# Reviewing changes to a minibinder for a DUF4845 protein

The starting design is a 91-residue minibinder that sits along an exposed strand of its target, a DUF4845 domain-containing protein from Betaproteobacteria. All structures and outcomes here come from computation, and none from experiment.

Target sequence: MKLVPVYIENAAIKKTLIAIAKDPVLQNGTKAEIKTSFNKRAQIDDISVVNEGDIEFNKENGQVVLSIIYSVKTPLFANISLYLDFNVRSDE

Starting design: DEEERLEKVFEIIEREVKRFEDPEAVEGVILRLRIDPNAPDAILREVKEFIRKLAEDYENIVQIIEKDEENGVLTFYLVPKKNLEAFEALQ

The predicted pose of the binder on its target:
């Protein structure tokens, strides 16, 4: 069972949210513009576990904070499953 | 071999718990072990004992147990102490 790709994808998602949150055009843009940017970046970076519809929008101290909550299921055997639950935030 | 497979599962879980000790470890991650109904009693005992020992051995994690009696699901959360606020927000 290989978990390294799971963490690599998590890092790509975090990098993408940070890049969008730091972009002054998108920081002042609409939710639709932010979602479109996430979708394009996700295709380039092979992000498939989440999509732009999973983004939660918040504002903290006058700045947009983006977050995504998602889980990766790792079936182990029989009746036992392991989940990695991620909460990715653009403000670290 | 069931015992060998369960032991490999425990090795995977402990490896991930060890990653929580790294100050550069991924933030905002929580381990959740879900046991669906009808797990053999021997397996349940081994999992419970393993999780208990993990919580004793790793002071940086909190074990949280959730039991859904209506559906017979038992859930163990292994939560890094630094992620407790994130975990509580998910409830």
């Amino acid at each position: 069972m290989k978990l390294v790709p799971v963490y690599i994808e998590n890092a790509a998602i975090k990098k993408t949210l940070i890049a969008i949150a730091k972009d002054p055009v998108l920081q002042n843009g609409t939710k639709a513009e932010i979602k479109t940017s996430f979708n394009k970046r996700a295709q380039i970076d092979d992000i498939s576990v989440v999509n732009e519809g999973d983004i939660e929008f918040n504002k903290e101290n006058g700045q947009v904070v983006l977050s995504i909550i998602y889980s990766v299921k790792t079936p182990l055997f029989a009746n036992i499953s392991l989940y990695l639950d991620f909460n990715v935030r653009s403000d670290e | 071999d069931e015992e060998e497979r369960l032991e490999k599962v425990f090795e995977i879980i402990e490896r991930e718990v060890k990653r929580f000790e790294d100050p550069e470890a991924v933030e905002g991650v929580i381990l959740r072990l879900r046991i669906d109904p009808n797990a053999p009693d021997a397996i349940l005992r081994e999992v419970k004992e393993f999780i208990r020992k993990l919580a004793e051995d790793y002071e940086n994690i909190v074990q949280i147990i959730e039991k859904d009696e209506e559906n017979g699901v038992l859930t163990f959360y292994l939560v890094p102490k630094k992620n407790l606020e994130a975990f509580e927000a998910l409830q």

The binder's first strand and its flanking loops pair with the target's strand edge. Backbone hydrogen bonds join binder Gly28, Ile30, Arg32, Arg34 and Asp36 to target Asn87, Asp85, Tyr83, Ser81 and Asn79, respectively. Binder Arg32 also forms a salt bridge with target Asp85.

The binder's first helix runs alongside. Its Arg5, Leu6 and Val9 gather around target Phe77, while its Glu16 and Arg19 meet Tyr7 in a target helix. From the binder's third helix, Leu90 reaches target Ile69.

## 1. Binder position 12

With p.Ile12Leu, the candidate is neither a better nor a poorer predicted binder than the starting design. In the binder's first helix, Ile12 rests against target Met1, and leucine keeps that contact while also reaching target Leu3. The two side chains are equally large and similarly hydrophobic, so the extra touch may bury little new surface. Ile12 stays.

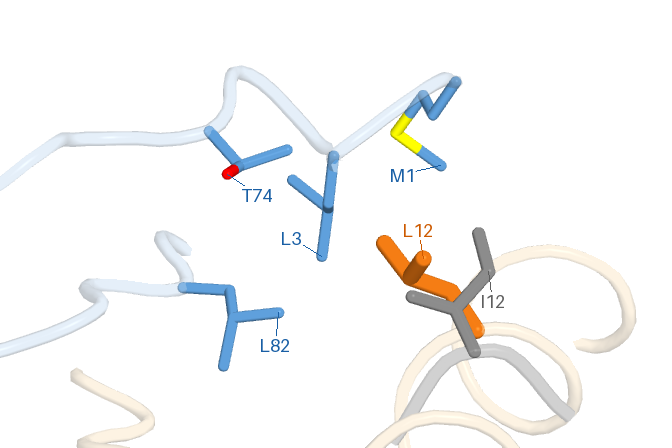
The p.Ile12Leu change near target Met1, Leu3, Thr74 and Leu82, with the old side chain gray, the new one orange and target residues blue. These views use one predicted model apiece and draw its polar contacts as dashes; some don't hold up in repeat predictions, and the text doesn't count them.

## 2. Binder position 16

The change p.Glu16Lys gives a much poorer predicted binder. Glu16, in the first helix, lies against target Leu3 and Tyr7 and hydrogen-bonds to the tyrosine, whereas lysine only grazes Tyr7. Binder Val26, Pro37 and Leu90 also lose contacts. A carboxylate can accept a hydrogen bond from the tyrosine hydroxyl and a charged lysine cannot, which plausibly contributes to the drop. Glu16 is retained.

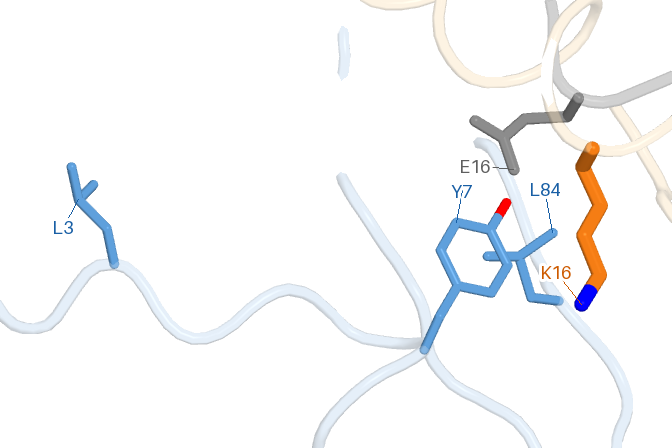
The p.Glu16Lys change beside target Leu3, Tyr7 and Leu84.

## 3. Binder position 5

The candidate carrying p.Arg5Glu is a better predicted binder and becomes the best design so far. Near the start of the first helix, both side chains lie against target Phe77, so the contacts do not explain the gain.

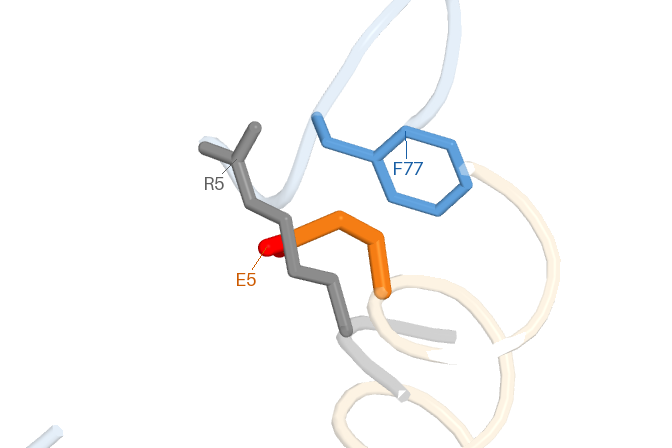
The p.Arg5Glu change next to target Phe77.

## 4. Binder position 78

After p.Leu78Phe, the candidate is about as good a predicted binder as the best design so far. Neither residue, in the binder's third strand, has a stable contact with the target. Elsewhere, binder Asp36 and Ile43 gain contacts while Val26 and Ile30 lose some, to no net effect. The change is not carried forward.

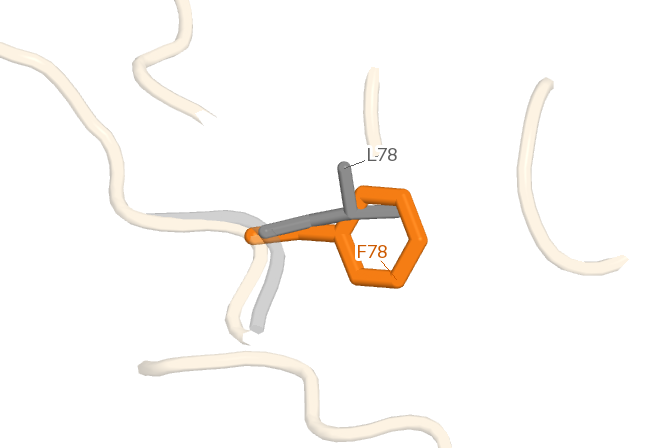
The p.Leu78Phe change, with no target residue near enough to draw.

## 5. Binder position 32

Introducing p.Arg32Trp makes a far poorer predicted binder. In the paired strand, Arg32 hydrogen-bonds to target Ser71, pairs its backbone with Tyr83, rests on Tyr83 and Asp85, and forms the salt bridge with Asp85. The tryptophan candidate has no reliable modelled placement, so its contacts cannot be read. A bulky, neutral ring presumably cannot replace a flexible, charged side chain on this polar patch. Arg32 stays.

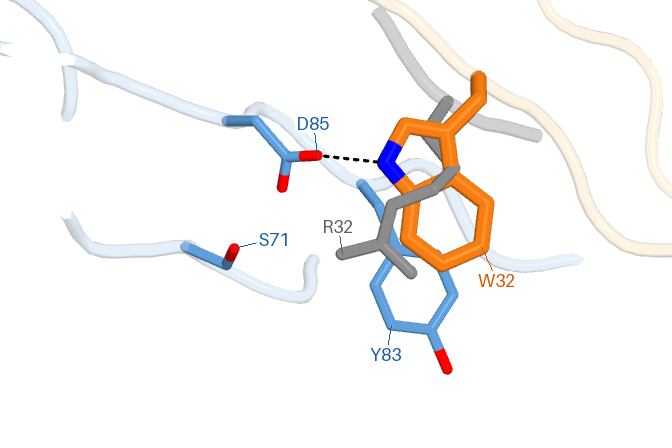
The p.Arg32Trp change with target Ser71, Tyr83 and Asp85.

## 6. Binder positions 5 and 16

Together, p.Glu5Ser and p.Glu16Tyr yield a poorer predicted binder. Both lie in the first helix, where Ser5 still touches target Phe77. Tyr16 spreads over target Met1, Leu3, Tyr7, Leu82 and Leu84 but lacks the glutamate's hydrogen bond to Tyr7, and binder Val26 loses its hold on target Tyr7 and Phe86.

Wider packing may not make up for that bond, a reading that also fits the lysine result, although the serine could share the blame. Neither change is kept.

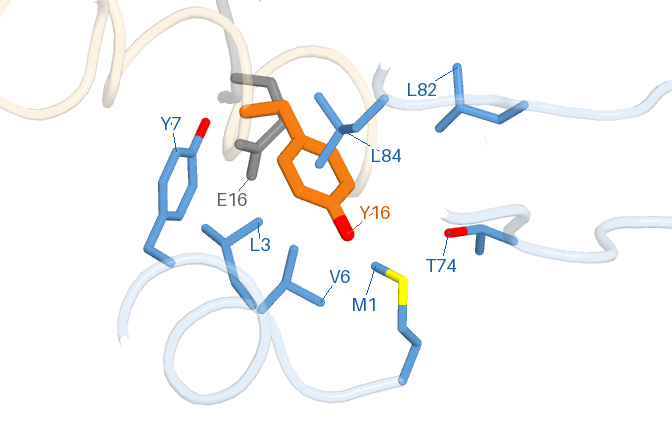
The p.Glu16Tyr change among target residues including Met1, Leu3, Tyr7, Leu82 and Leu84.

## 7. Binder positions 27 and 86

Combining p.Glu27Asp and p.Ala86Phe produces a better predicted binder, and both pass into the best design so far. In the loop before the binder's first strand, Glu27 only skims target Lys14 and Asn87. Asp27 forms a salt bridge with Lys14, though it also comes near the like charge of target Glu92.

In the binder's third helix, Ala86 scarcely reaches target Asn87, while the new ring lies across target Ile69, Asp85, Phe86 and Asn87. The charge pair and the newly covered surface could each help, and this candidate cannot separate them.

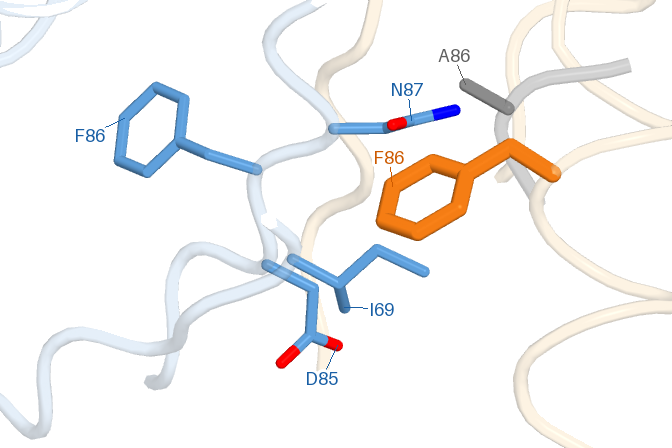
The p.Ala86Phe change against target Ile69, Asp85, Phe86 and Asn87.

## 8. Binder positions 27 and 86

The pair p.Asp27His and p.Phe86Tyr results in a poorer predicted binder. His27 merely brushes target Lys14, without the salt bridge. Binder Tyr86 keeps only target Asn87 from the patch that phenylalanine covers, and binder Leu90 loses target Asp85. The added hydroxyl may be awkward to bury here, but the missing charge pair could equally account for the result. Binder Asp27 and Phe86 remain.

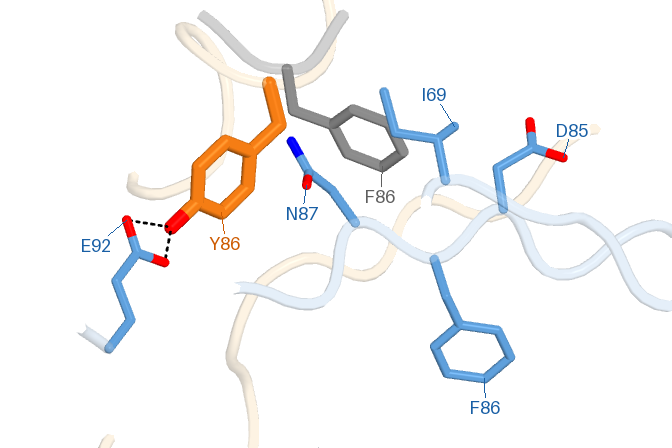
The p.Phe86Tyr change near target Ile69, Asp85, Phe86, Asn87 and Glu92.

## 9. Binder position 5

With p.Glu5Asp, the candidate is a comparable predicted binder to the best design so far. Aspartate is one carbon shorter but still lies against target Phe77, suggesting that this contact does not need glutamate's full reach. Glu5 stays.

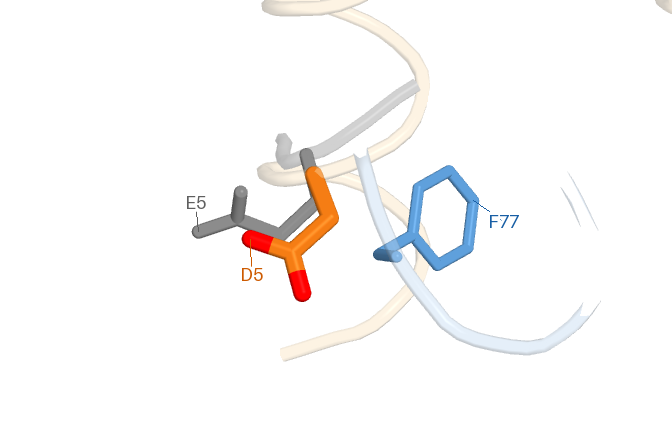
The p.Glu5Asp change beside target Phe77.

## 10. Binder position 30

The change p.Ile30Val leaves an essentially equivalent predicted binder. Both residues make the backbone hydrogen bond to target Asp85, and both have the branched shape that suits a strand, which probably explains the tolerance. Binder Glu16 loses its packing against target Tyr7 at no evident cost. Ile30 is retained.

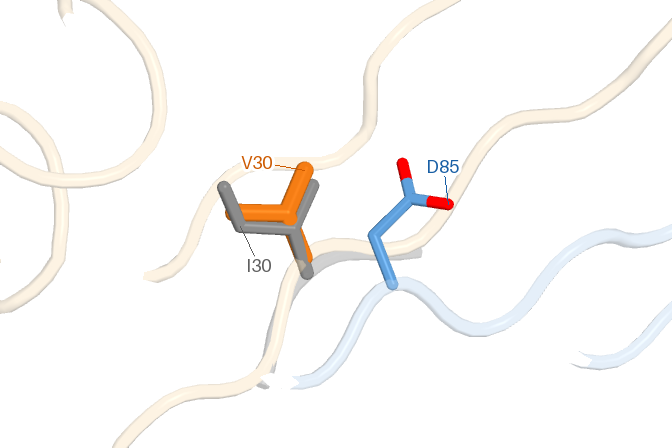
The p.Ile30Val change opposite target Asp85.

## 11. Binder positions 31 and 36

A candidate with p.Leu31Met and p.Asp36Tyr is a poorer predicted binder. In the first strand, Met31 adds target Leu82 to leucine's contact with Leu84. In the following loop, Tyr36 preserves the backbone bond and packing with target Asn79 and adds a hydrogen bond to Tyr83. Binder Val26 and Arg32 gain contacts too. These gains leave the decline unexplained, and it cannot be assigned to either change. Both are dropped.

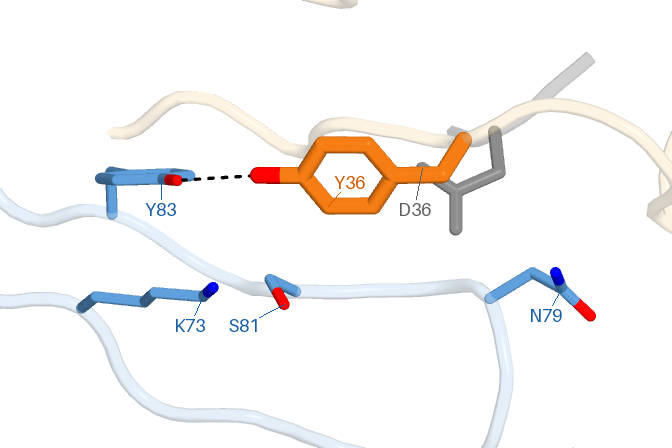
The p.Asp36Tyr change near target Lys73, Asn79, Ser81 and Tyr83.

## 12. Binder position 19

Making p.Arg19Gln gives neither a better nor a poorer predicted binder. Late in the first helix, Arg19 leans on target Tyr7, while the shorter glutamine has no lasting contact. Binder Val26 picks up Tyr7, and the backbone of binder Pro37 bonds to target Asn79. The arginine's contact appears dispensable or readily offset, but the best design so far keeps Arg19.

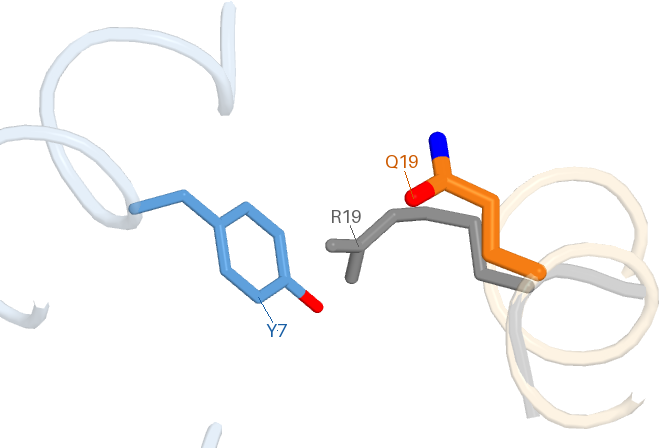
The p.Arg19Gln change beside target Tyr7.

## 13. Binder positions 19 and 86

With p.Arg19Met and p.Phe86Ala, the candidate is a poorer predicted binder. Met19 lies on target Tyr7 as arginine does. Ala86 gives up the whole patch of target Ile69, Asp85, Phe86 and Asn87, although binder Leu90 regains Ile69.

Since position 19 tolerates glutamine, and Asp27 is still present, the missing ring is the likelier cause. Methionine is not tested alone, so this remains an inference. Neither change is adopted.

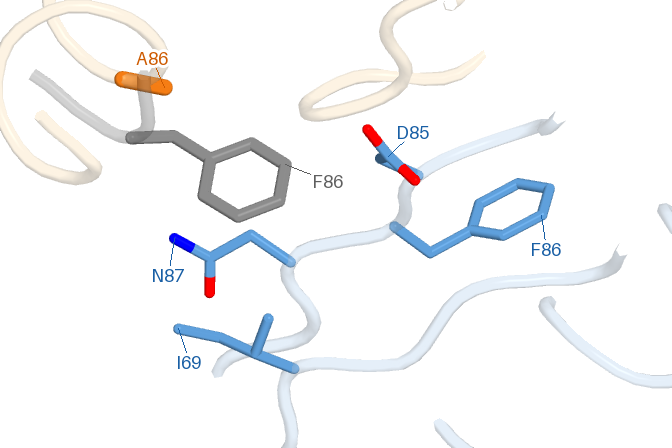
The p.Phe86Ala change with target Ile69, Asp85, Phe86 and Asn87.

## 14. Binder position 9

The candidate bearing p.Val9Tyr is a much poorer predicted binder. Val9 points from the first helix onto target Leu76 and Phe77, and with tyrosine the binder settles into no dependable modelled position. A large ring with a polar tip probably overfills a hydrophobic space that fits valine. Val9 stays.

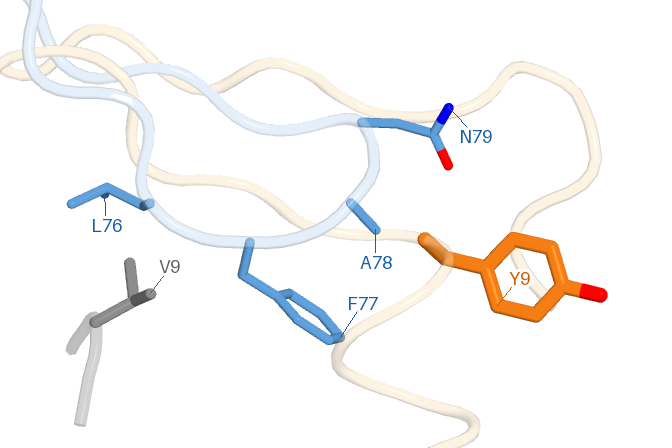
The p.Val9Tyr variant laid onto the earlier design's pose, near target Leu76, Phe77, Ala78 and Asn79.

## 15. Binder position 20

From p.Phe20Leu comes a better predicted binder, which takes over as the best design so far. Neither side chain, at the end of the first helix, consistently touches the target. Elsewhere, binder Ile12 gains target Leu76, and binder Val26 gains target Tyr7 and Phe86. Binder Asp27 is no longer close to target Glu92, and binder Leu31 loses target Leu84. The smaller residue may let the helix and loop settle differently, so any benefit seems indirect.

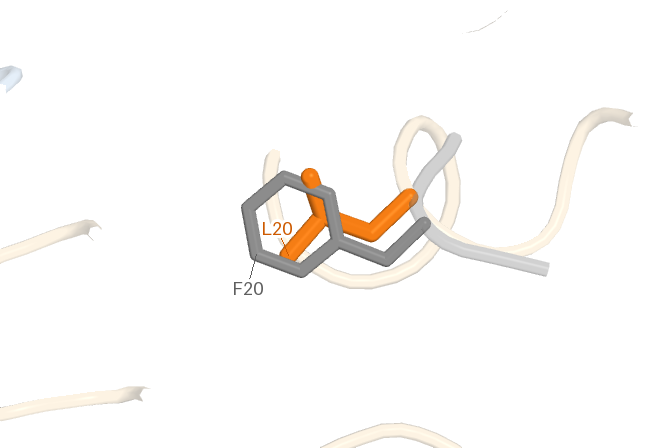
The p.Phe20Leu change, with no target residue within drawing range.

## 16. Binder position 5

With p.Glu5Lys, the candidate is about as good a predicted binder as the best design so far. Lysine keeps the contact with target Phe77, and binder Asp27 again approaches target Glu92 without apparent penalty. Because reversing the charge makes so little difference, glutamate's earlier advantage over arginine is unlikely to reflect a simple need for an acid. Glu5 is kept.

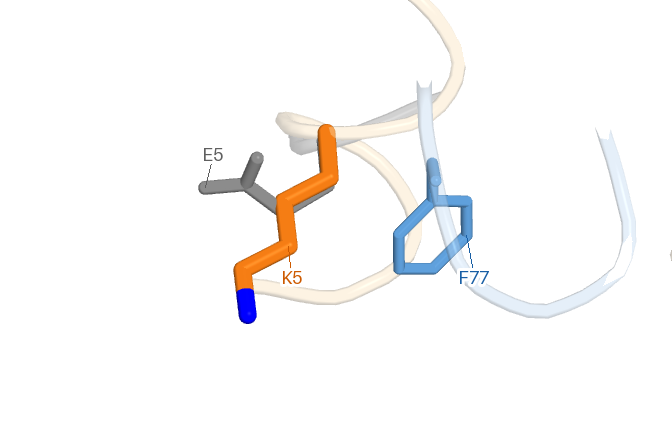
The p.Glu5Lys change next to target Phe77.

## 17. Binder position 12

The change p.Ile12Phe gives a similarly good predicted binder. The ring retains isoleucine's contacts with target Met1 and Leu76 and adds Leu3, while binder Arg19 loses target Tyr7. As with leucine, reaching Leu3 brings no net gain, which suggests a site with room for several hydrophobic shapes. Ile12 remains.

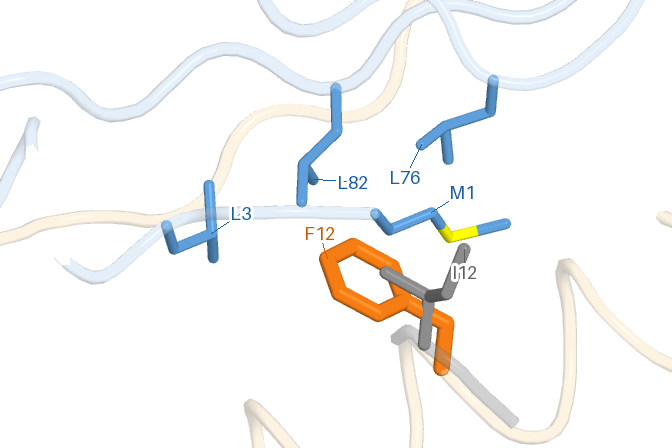
The p.Ile12Phe change among target Met1, Leu3, Leu76 and Leu82.

## The resulting design and what the target wants

The best design overall is candidate 15, carrying p.Arg5Glu, p.Phe20Leu, p.Glu27Asp and p.Ala86Phe. It is a far better predicted binder than the starting design, and its interface is modelled with confidence.

Final design: DEEEELEKVFEIIEREVKRLEDPEAVDGVILRLRIDPNAPDAILREVKEFIRKLAEDYENIVQIIEKDEENGVLTFYLVPKKNLEFFEALQ

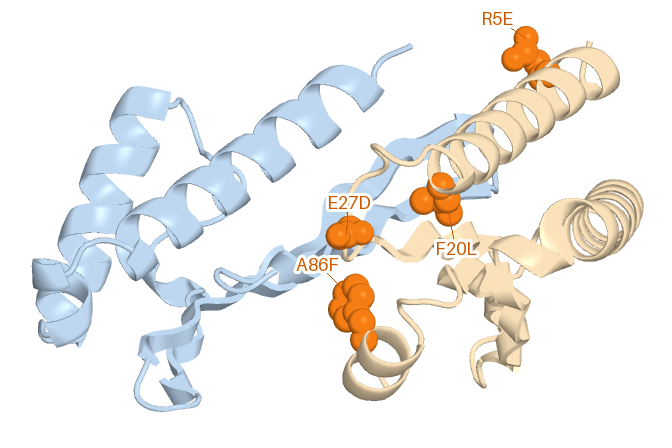
The whole final complex, with the target pale blue, the binder pale orange and the side chains that differ from the start as orange spheres.

The predictions favor a binder that pairs its backbone with the target edge from Asn79 to Asn87 and lays a helix beside it. Within that arrangement, they favor arginine at binder position 32 for target Tyr83 and Asp85, glutamate at 16 to hydrogen-bond with target Tyr7, and a compact hydrophobic residue at 9 against target Leu76 and Phe77.

They also favor phenylalanine at binder position 86, covering target Ile69 and Asp85 through Asn87, together with aspartate at 27, which can pair with target Lys14. The evidence points more toward the ring, though neither is changed alone. Away from direct contact, leucine is preferred to phenylalanine at binder position 20.

Binder positions 12, 19, 30 and 78 tolerate the single changes tried. At position 5, glutamate fares better than arginine, with aspartate and lysine about level with glutamate. The predictions argue most strongly against tyrosine at 9, lysine at 16 and tryptophan at 32, and they give no support to adding bulk merely to touch more of the target.